Substitutions in a nanobody directed at KorC

The target is KorC from Enterobacterales: MSKAKEQLARESAIAEGLNPNTLLPFSSGWERPAGEDMRIILRMAGFTGSMAANYAGVEARQIRRWVAGEPPATYAGWCLLVVAAGLGYIPQ

The starting nanobody, numbered sequentially along its chain: QLQLVESGGGLVQAGGSLRLSCTASGSTLFMGWFRQGPGKEREFVAVIVIASGSTYYVDSVKGRFTISRDNAKNTLYLQMNSLKSEDTAVYYCAAVSAGDYSNLYWGKGTRVTVSS

Co-folded model of the target and the binder:
């Protein structure tokens, strides 16, 4: 896994407005993604709602609820989507 | 297979300016610059997201460096102003291809030396 590729992808996401604290490990200050963070990650992954649901193992309605922030995405669900977007593995 | 060719490096006095160029052989999703100074690890400098034009810079170059792109020429630029000795490095162009998300592609690098 190329660290430079993941770094460039992360910096690109931040350039698009991603909150960089959503990329912190859970115990190191992880902040829950807002709707805009979700939209950026889904766009970078190339995911429709149904593709994201299939990837994360949830129903498509759950993806819509995460984007609405009602509730925000779970840490595990978020980490899977971050991997799909090419930003690498968050948990340490 | 995406190819990246850099140019524009050279010797410049502190306070001076240089413009680096990087031409890509195909479509890219995002492009950026990394640099590697003597005895140091390669570090991120700047990125541009091709579709939106959004940019981001490492703090040490903000306000001095500007990343930009000429879509017609498929060419990435780095305008480096107010150069300092700590900017001395080999500068590498990097890109993620629109057709191949699995790889980061690199140029061969172009050397920038900032003398006092």
């Amino acid at each position: 896994m190329s660290k430079a590729k993941e770094q460039l992808a992360r910096e690109s996401a931040i350039a698009e407005g991603l909150n960089p604290n959503t990329l912190l490990p859970f115990s190191s200050g992880w902040e829950r993604p807002a709707g805009e963070d979700m939209r950026i990650i889904l766009r970078m992954a190339g995911f429709t709602g149904s593709m994201a649901a299939n990837y994360a193992g949830v129903e498509a309605r759950q993806i819509r609820r995460w984007v609405a922030g009602e509730p925000p995405a779970t840490y595990a669900g978020w980490c899977l989507l971050v991997v799909a977007a090419g930003l690498g593995y968050i948990p340490q | 297979q995406l190819q990246l060719v850099e140019s524009g490096g050279g010797l410049v006095q502190a306070g001076g300016s240089l413009r680096l160029s990087c031409t890509a052989s195909g479509s890219t999703l995002f492009m950026g610059w990394f640099r590697q100074g003597p005895g140091k690890e390669r570090e991120f400098v700047a990125v541009i997201v091709i579709a939106s034009g959004s940019t981001y810079y490492v703090d040490s170059v903000k306000g001095r460096f500007t990343i930009s792109r000429d879509n017609a020429k498929n060419t990435l630029y780095l305008q480096m102003n107010s150069l300092k000795s700590e900017d001395t490095a080999v500068y590498y162009c990097a890109a993620v291809s629109a057709g191949d998300y699995s790889n980061l592609y690199w140029g061969k690098g172009t050397r920038v030396t900032v003398s006092s």

All structures and outcomes here are computed rather than measured, and real binding may differ.

Round 1 tests F30Y/V49S/S54A/S102D, for which the computed result is weaker binding than the starting sequence. In the starting binder, F30 in CDR1 rests on L8, A9 and S12 of a target helix. In CDR2, V49 meets target S12 and E16, while S54 touches target A15 and hydrogen bonds to E16. The variant has no reliable placement on the target. Alanine lacks the hydroxyl of S54, but that is only one possible cause.

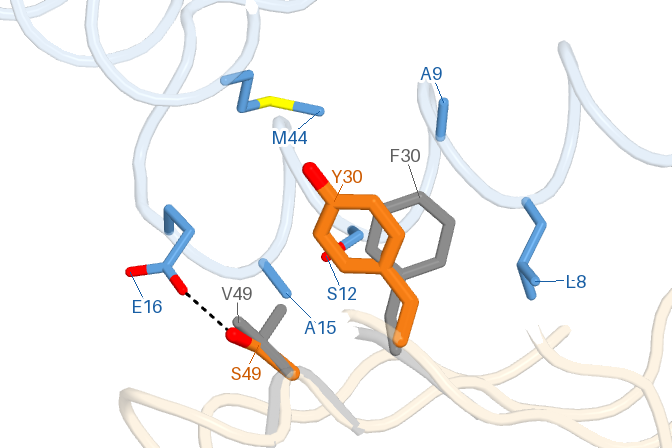
F30Y and V49S near target L8, A9, S12, A15, E16 and M44, with old side chains gray, new ones orange and target residues blue. These views use one predicted model apiece and draw its polar contacts as dashes; the discussion ignores those that don't recur across predictions.

In round 2, the binder with F30P/G32R/Y56V/V96T is expected to bind far less avidly than the parent sequence, the best design so far. Beforehand, binder Y56 covers target E11, I14 and A15, while G32 and V96 only graze target L8 and K5, respectively. No dependable complex emerges. Proline may distort CDR1, or arginine may find no room beside target L8.

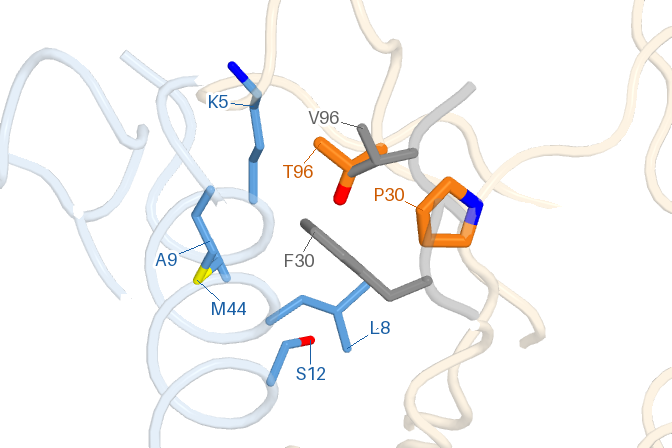
F30P and V96T laid onto the earlier pose, with target K5, L8, A9, S12 and M44.

Round 3 introduces F30Y/V49H/S102D/N103S, which produces much looser predicted binding. Binder S102 and N103, in CDR3, have only marginal contact with target K5 in the parent sequence, whereas F30 and V49 sit directly against the helix. Larger, more polar groups at those two close positions may fit poorly, although the variant's pose is too uncertain to show this.

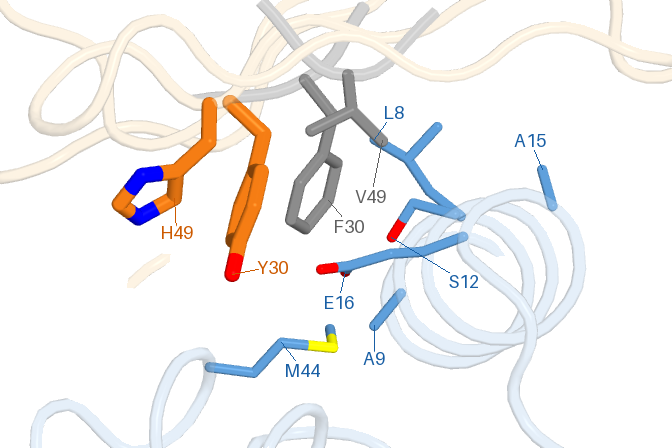
F30Y and V49H with target L8, A9, S12, A15, E16 and M44.

In round 4, the Y101P variant appears in the model to bind more strongly, and it becomes the parent sequence. This CDR3 position forms a backbone hydrogen bond to target K5 both before and after, so the contacts do not explain the gain. Proline restricts backbone motion and may hold the loop in a suitable shape.

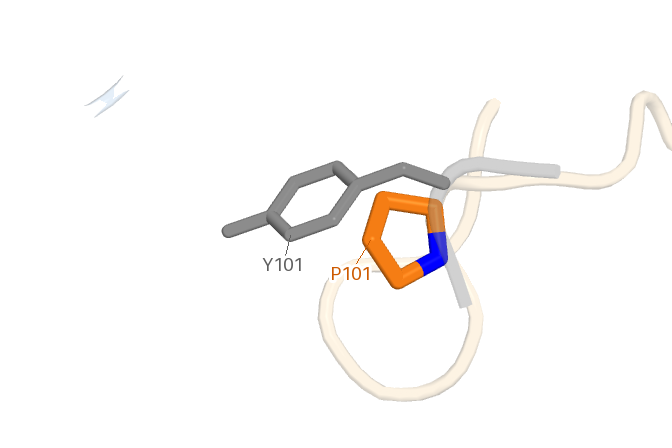
Y101P, with no target residue near enough to be drawn.

Predicted affinity following V49Q/S52R/S54L/S102D, in round 5, turns out far lower. In the parent sequence, binder V49, S52 and S54 converge on target E16, with both serines hydrogen bonding to it. The variant replaces this whole cluster and cannot be positioned with confidence. Crowding around the glutamate is plausible, but no single substitution can be blamed.

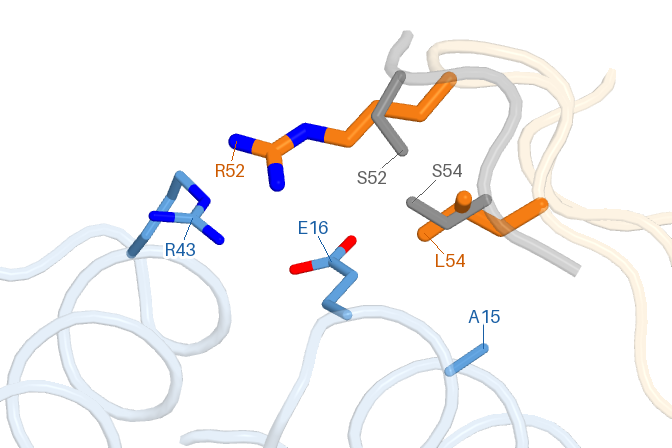
S52R and S54L with target A15, E16 and R43.

For S52W, in round 6, much weaker binding is computed. The small CDR2 serine hydrogen bonds to target E16, whereas the tryptophan variant has no well-defined binding mode. A bulky, rigid ring is probably hard to accommodate beside this carboxylate while preserving a polar interaction with it.

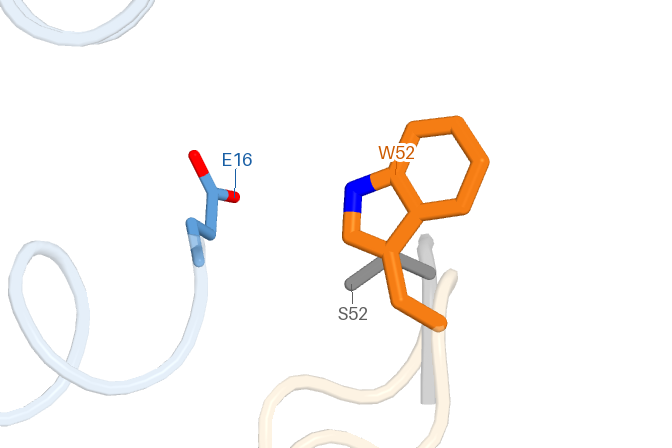
S52W with target E16.

In round 7, the binder with F30M/I50T/S52R/T55I is expected to bind more avidly, and all four substitutions are carried forward. Binder M30 keeps the contacts with target L8 and S12 but gives up A9. R52 lies against target E16 and forms a salt bridge in place of the serine's hydrogen bond, despite the nearby positive charge of target R43. Binder S54 also settles against E16. Position 50 still makes no lasting contact, and position 55 still just brushes target A15. The salt bridge is an attractive explanation, though no variant isolates it.

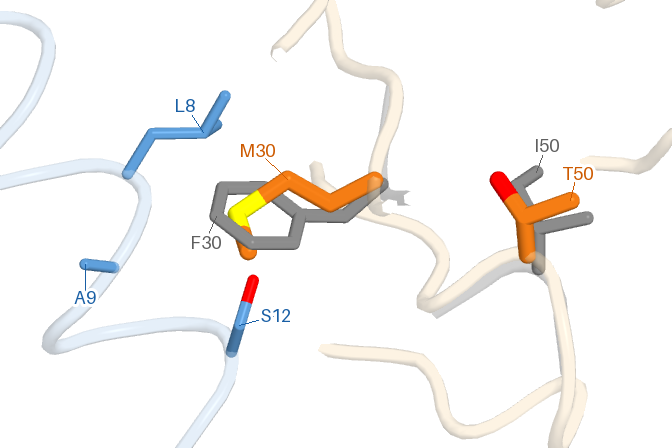
F30M and I50T with target L8, A9 and S12.

Round 8 makes the substitution V49I, which gives far looser modelled binding than the parent sequence. The valine fits against target S12 and E16, and with isoleucine no trustworthy pose is found. The two differ by a single methylene group, which suggests that this site has very little spare room.

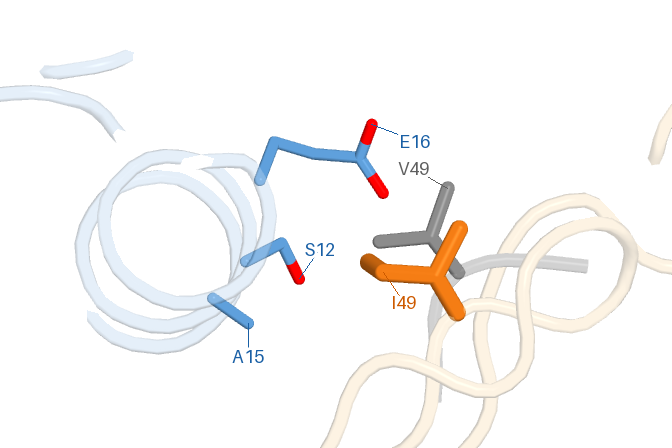
V49I with target S12, A15 and E16.

The G32S variant of round 9 seems, by prediction, to bind less strongly. At this position just after CDR1, serine presses on target L8, which glycine hardly reaches. However, the binder's framework residue F34 loses target A4, and F44 loses target Q7 and L8. The added side chain may push the helix away from these aromatic rings, so that a local contact costs packing elsewhere.

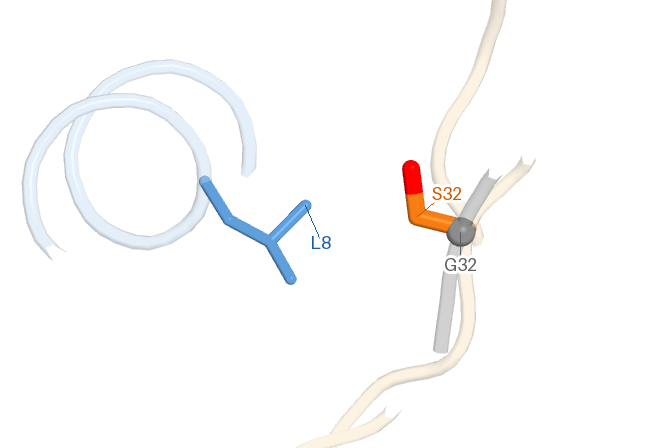
G32S with target L8.

In round 10, computed affinity after M30Y/V49Y/R52S/S102D is far lower. The variant removes the arginine that pairs with target E16 and puts large rings where binder M30 and V49 meet the helix around target S12. Either change could be costly, but there is no reliable structure from which to separate them.

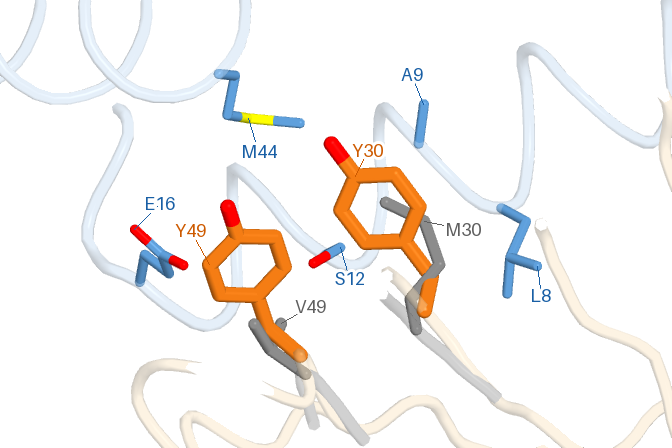
M30Y and V49Y with target L8, A9, S12, E16 and M44.

Round 11 tests S54M, and the calculation gives much weaker binding. Binder S54 lies against target A15 and E16 and hydrogen bonds to the latter. The variant's placement is uncertain, but methionine is longer and has no hydroxyl to offer the carboxylate, which may account for the loss.

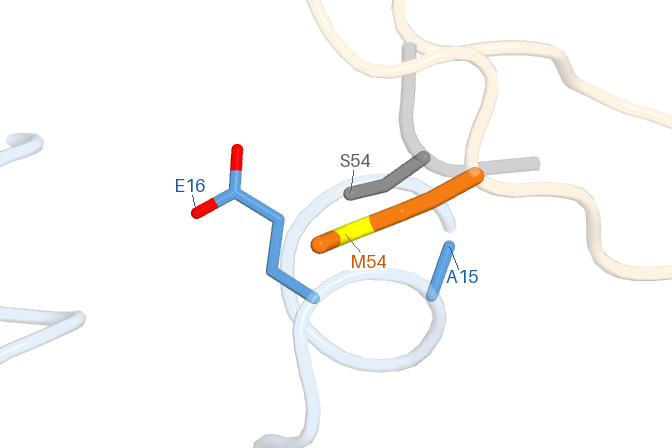
S54M with target A15 and E16.

In round 12, the binder with Y56G is predicted to bind more avidly, and the substitution joins the parent sequence. The tyrosine, on the strand leaving CDR2, contacts target E11, I14 and A15, while glycine only skims A15. Lost packing does not explain an improvement. Removing the ring may relieve strain or let neighbouring residues seat better on the helix.

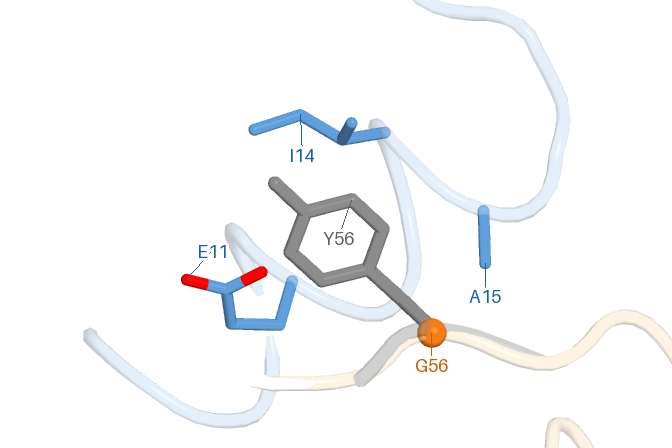
Y56G with target E11, I14 and A15.

L104D, in round 13, produces far looser predicted binding. The CDR3 leucine rests on target A4 and K5. Aspartate instead contacts target K3 and A4 and hydrogen bonds to the backbone of A4 and K5. Binder M30, F34 and V96 gain contacts with target A9, Q7 and L8, respectively, but F44 leaves target L8 and P101 loses its backbone bond to K5. The new interactions apparently do not repay these losses and the cost of placing a charge where a hydrophobic group sat.

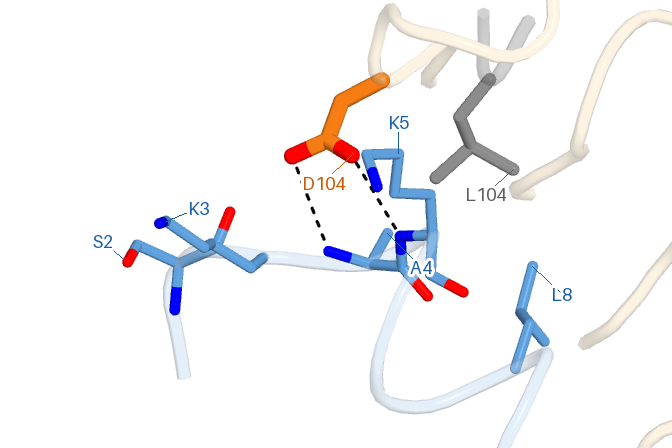
L104D with target S2, K3, A4, K5 and L8.

In round 14, the S102Q variant appears in the model to bind about as strongly as the parent sequence, which is retained. Serine and glutamine both make only glancing contact with target K5. This is consistent with a peripheral position where a neutral polar replacement matters little.

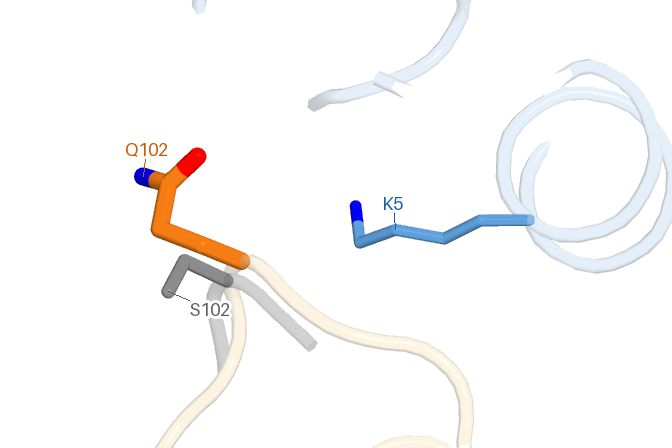
S102Q with target K5.

Modelled affinity following V49N/S54Y/P101K/N103Q, in round 15, comes out lower. Binder N49 loses target E16 and scarcely reaches S12, while Y54 stays against target A15 and E16 without the hydrogen bond. K101 keeps the backbone bond to target K5, and Q103 remains marginal. Elsewhere, binder M30 gains target A9, but R52 no longer packs against target E16, nor V96 against K5. A loosened grip on E16 and the loss of the proline may both contribute.

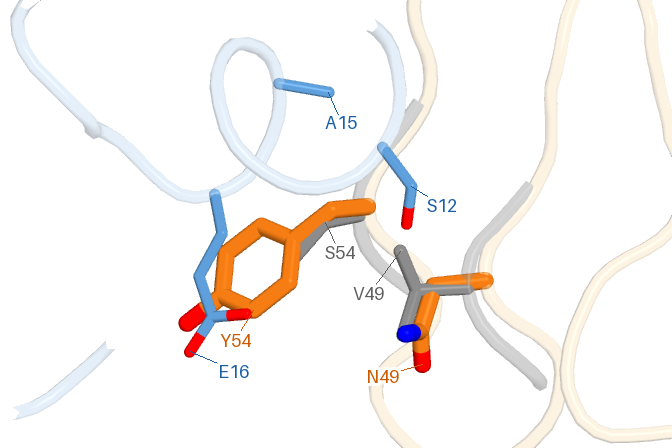
S54Y and V49N with target S12, A15 and E16.

For R52G/S54D/G56L/N103D, in round 16, much weaker binding is computed. Binder G52 makes no stable contact, so the salt bridge to target E16 disappears. D54 still touches target A15 and E16 but replaces a hydrogen bond with a negative charge beside the glutamate. L56 reaches target E11 and I14, and D103 stays at the fringe near target K5. Unfavorable electrostatics at E16 is a likely factor, although refilling position 56 may also matter.

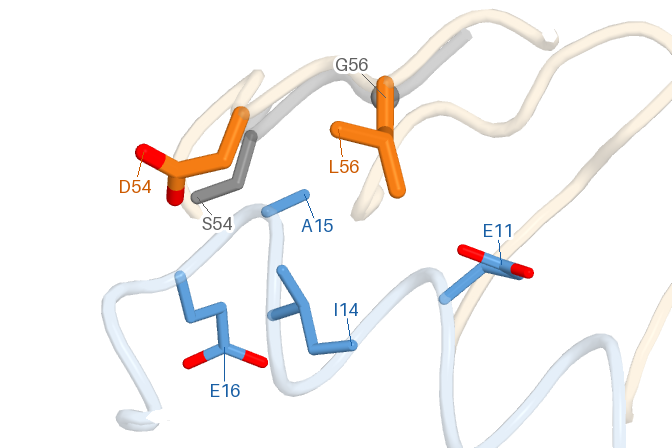
S54D and G56L with target E11, I14, A15 and E16.

Round 17 applies S54M to the parent sequence that now contains G56, and this binder is expected to bind less avidly. Methionine maintains the packing against target A15 and E16, but the hydrogen bond to E16 is absent. Together with round 11, this suggests that packing alone cannot replace the serine hydroxyl.

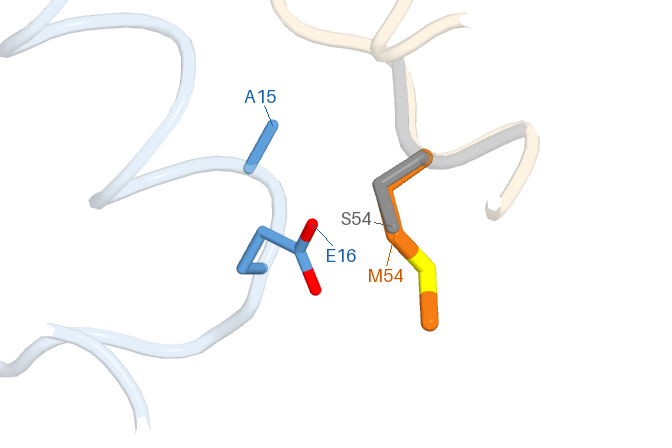
S54M with target A15 and E16.

The best design overall is that of round 12, which carries F30M/I50T/S52R/T55I/Y56G/Y101P and is predicted to bind far more tightly than the start. Its sequence is: QLQLVESGGGLVQAGGSLRLSCTASGSTLMMGWFRQGPGKEREFVAVIVTARGSIGYVDSVKGRFTISRDNAKNTLYLQMNSLKSEDTAVYYCAAVSAGDPSNLYWGKGTRVTVSS

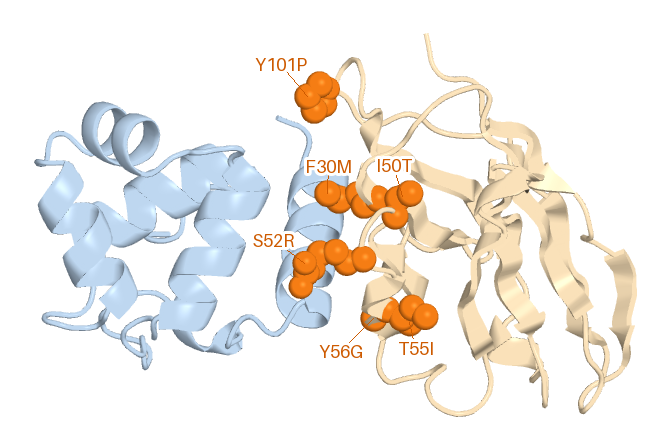
The final complex, with the target pale blue, the binder pale orange and side chains that differ from the start as orange spheres.

The predictions favor a binder that lays a hydrophobic surface along the KorC helix from A4 to S12 and meets target E16 with polar groups. Binder M30, F34, F44 and V47 surround target L8, while V96, L104 and W106 cover target A4 and K5. Proline is preferred to tyrosine at binder position 101, where the backbone supplies the bond to target K5. Around target E16, the favored set is a compact valine at 49, a small hydrogen bond donor in serine at 54, and arginine at 52, although the arginine's benefit is seen only alongside other substitutions. Glycine is favored at binder positions 32 and 56, even though larger residues there touch more of the target.

The predictions disfavor added bulk at binder position 49, tryptophan at 52, loss of the serine at 54 and aspartate at 104. Tyrosine at 30 and aspartate at 102 occur only in combinations that fare worse and also alter V49, so their individual effects remain unresolved.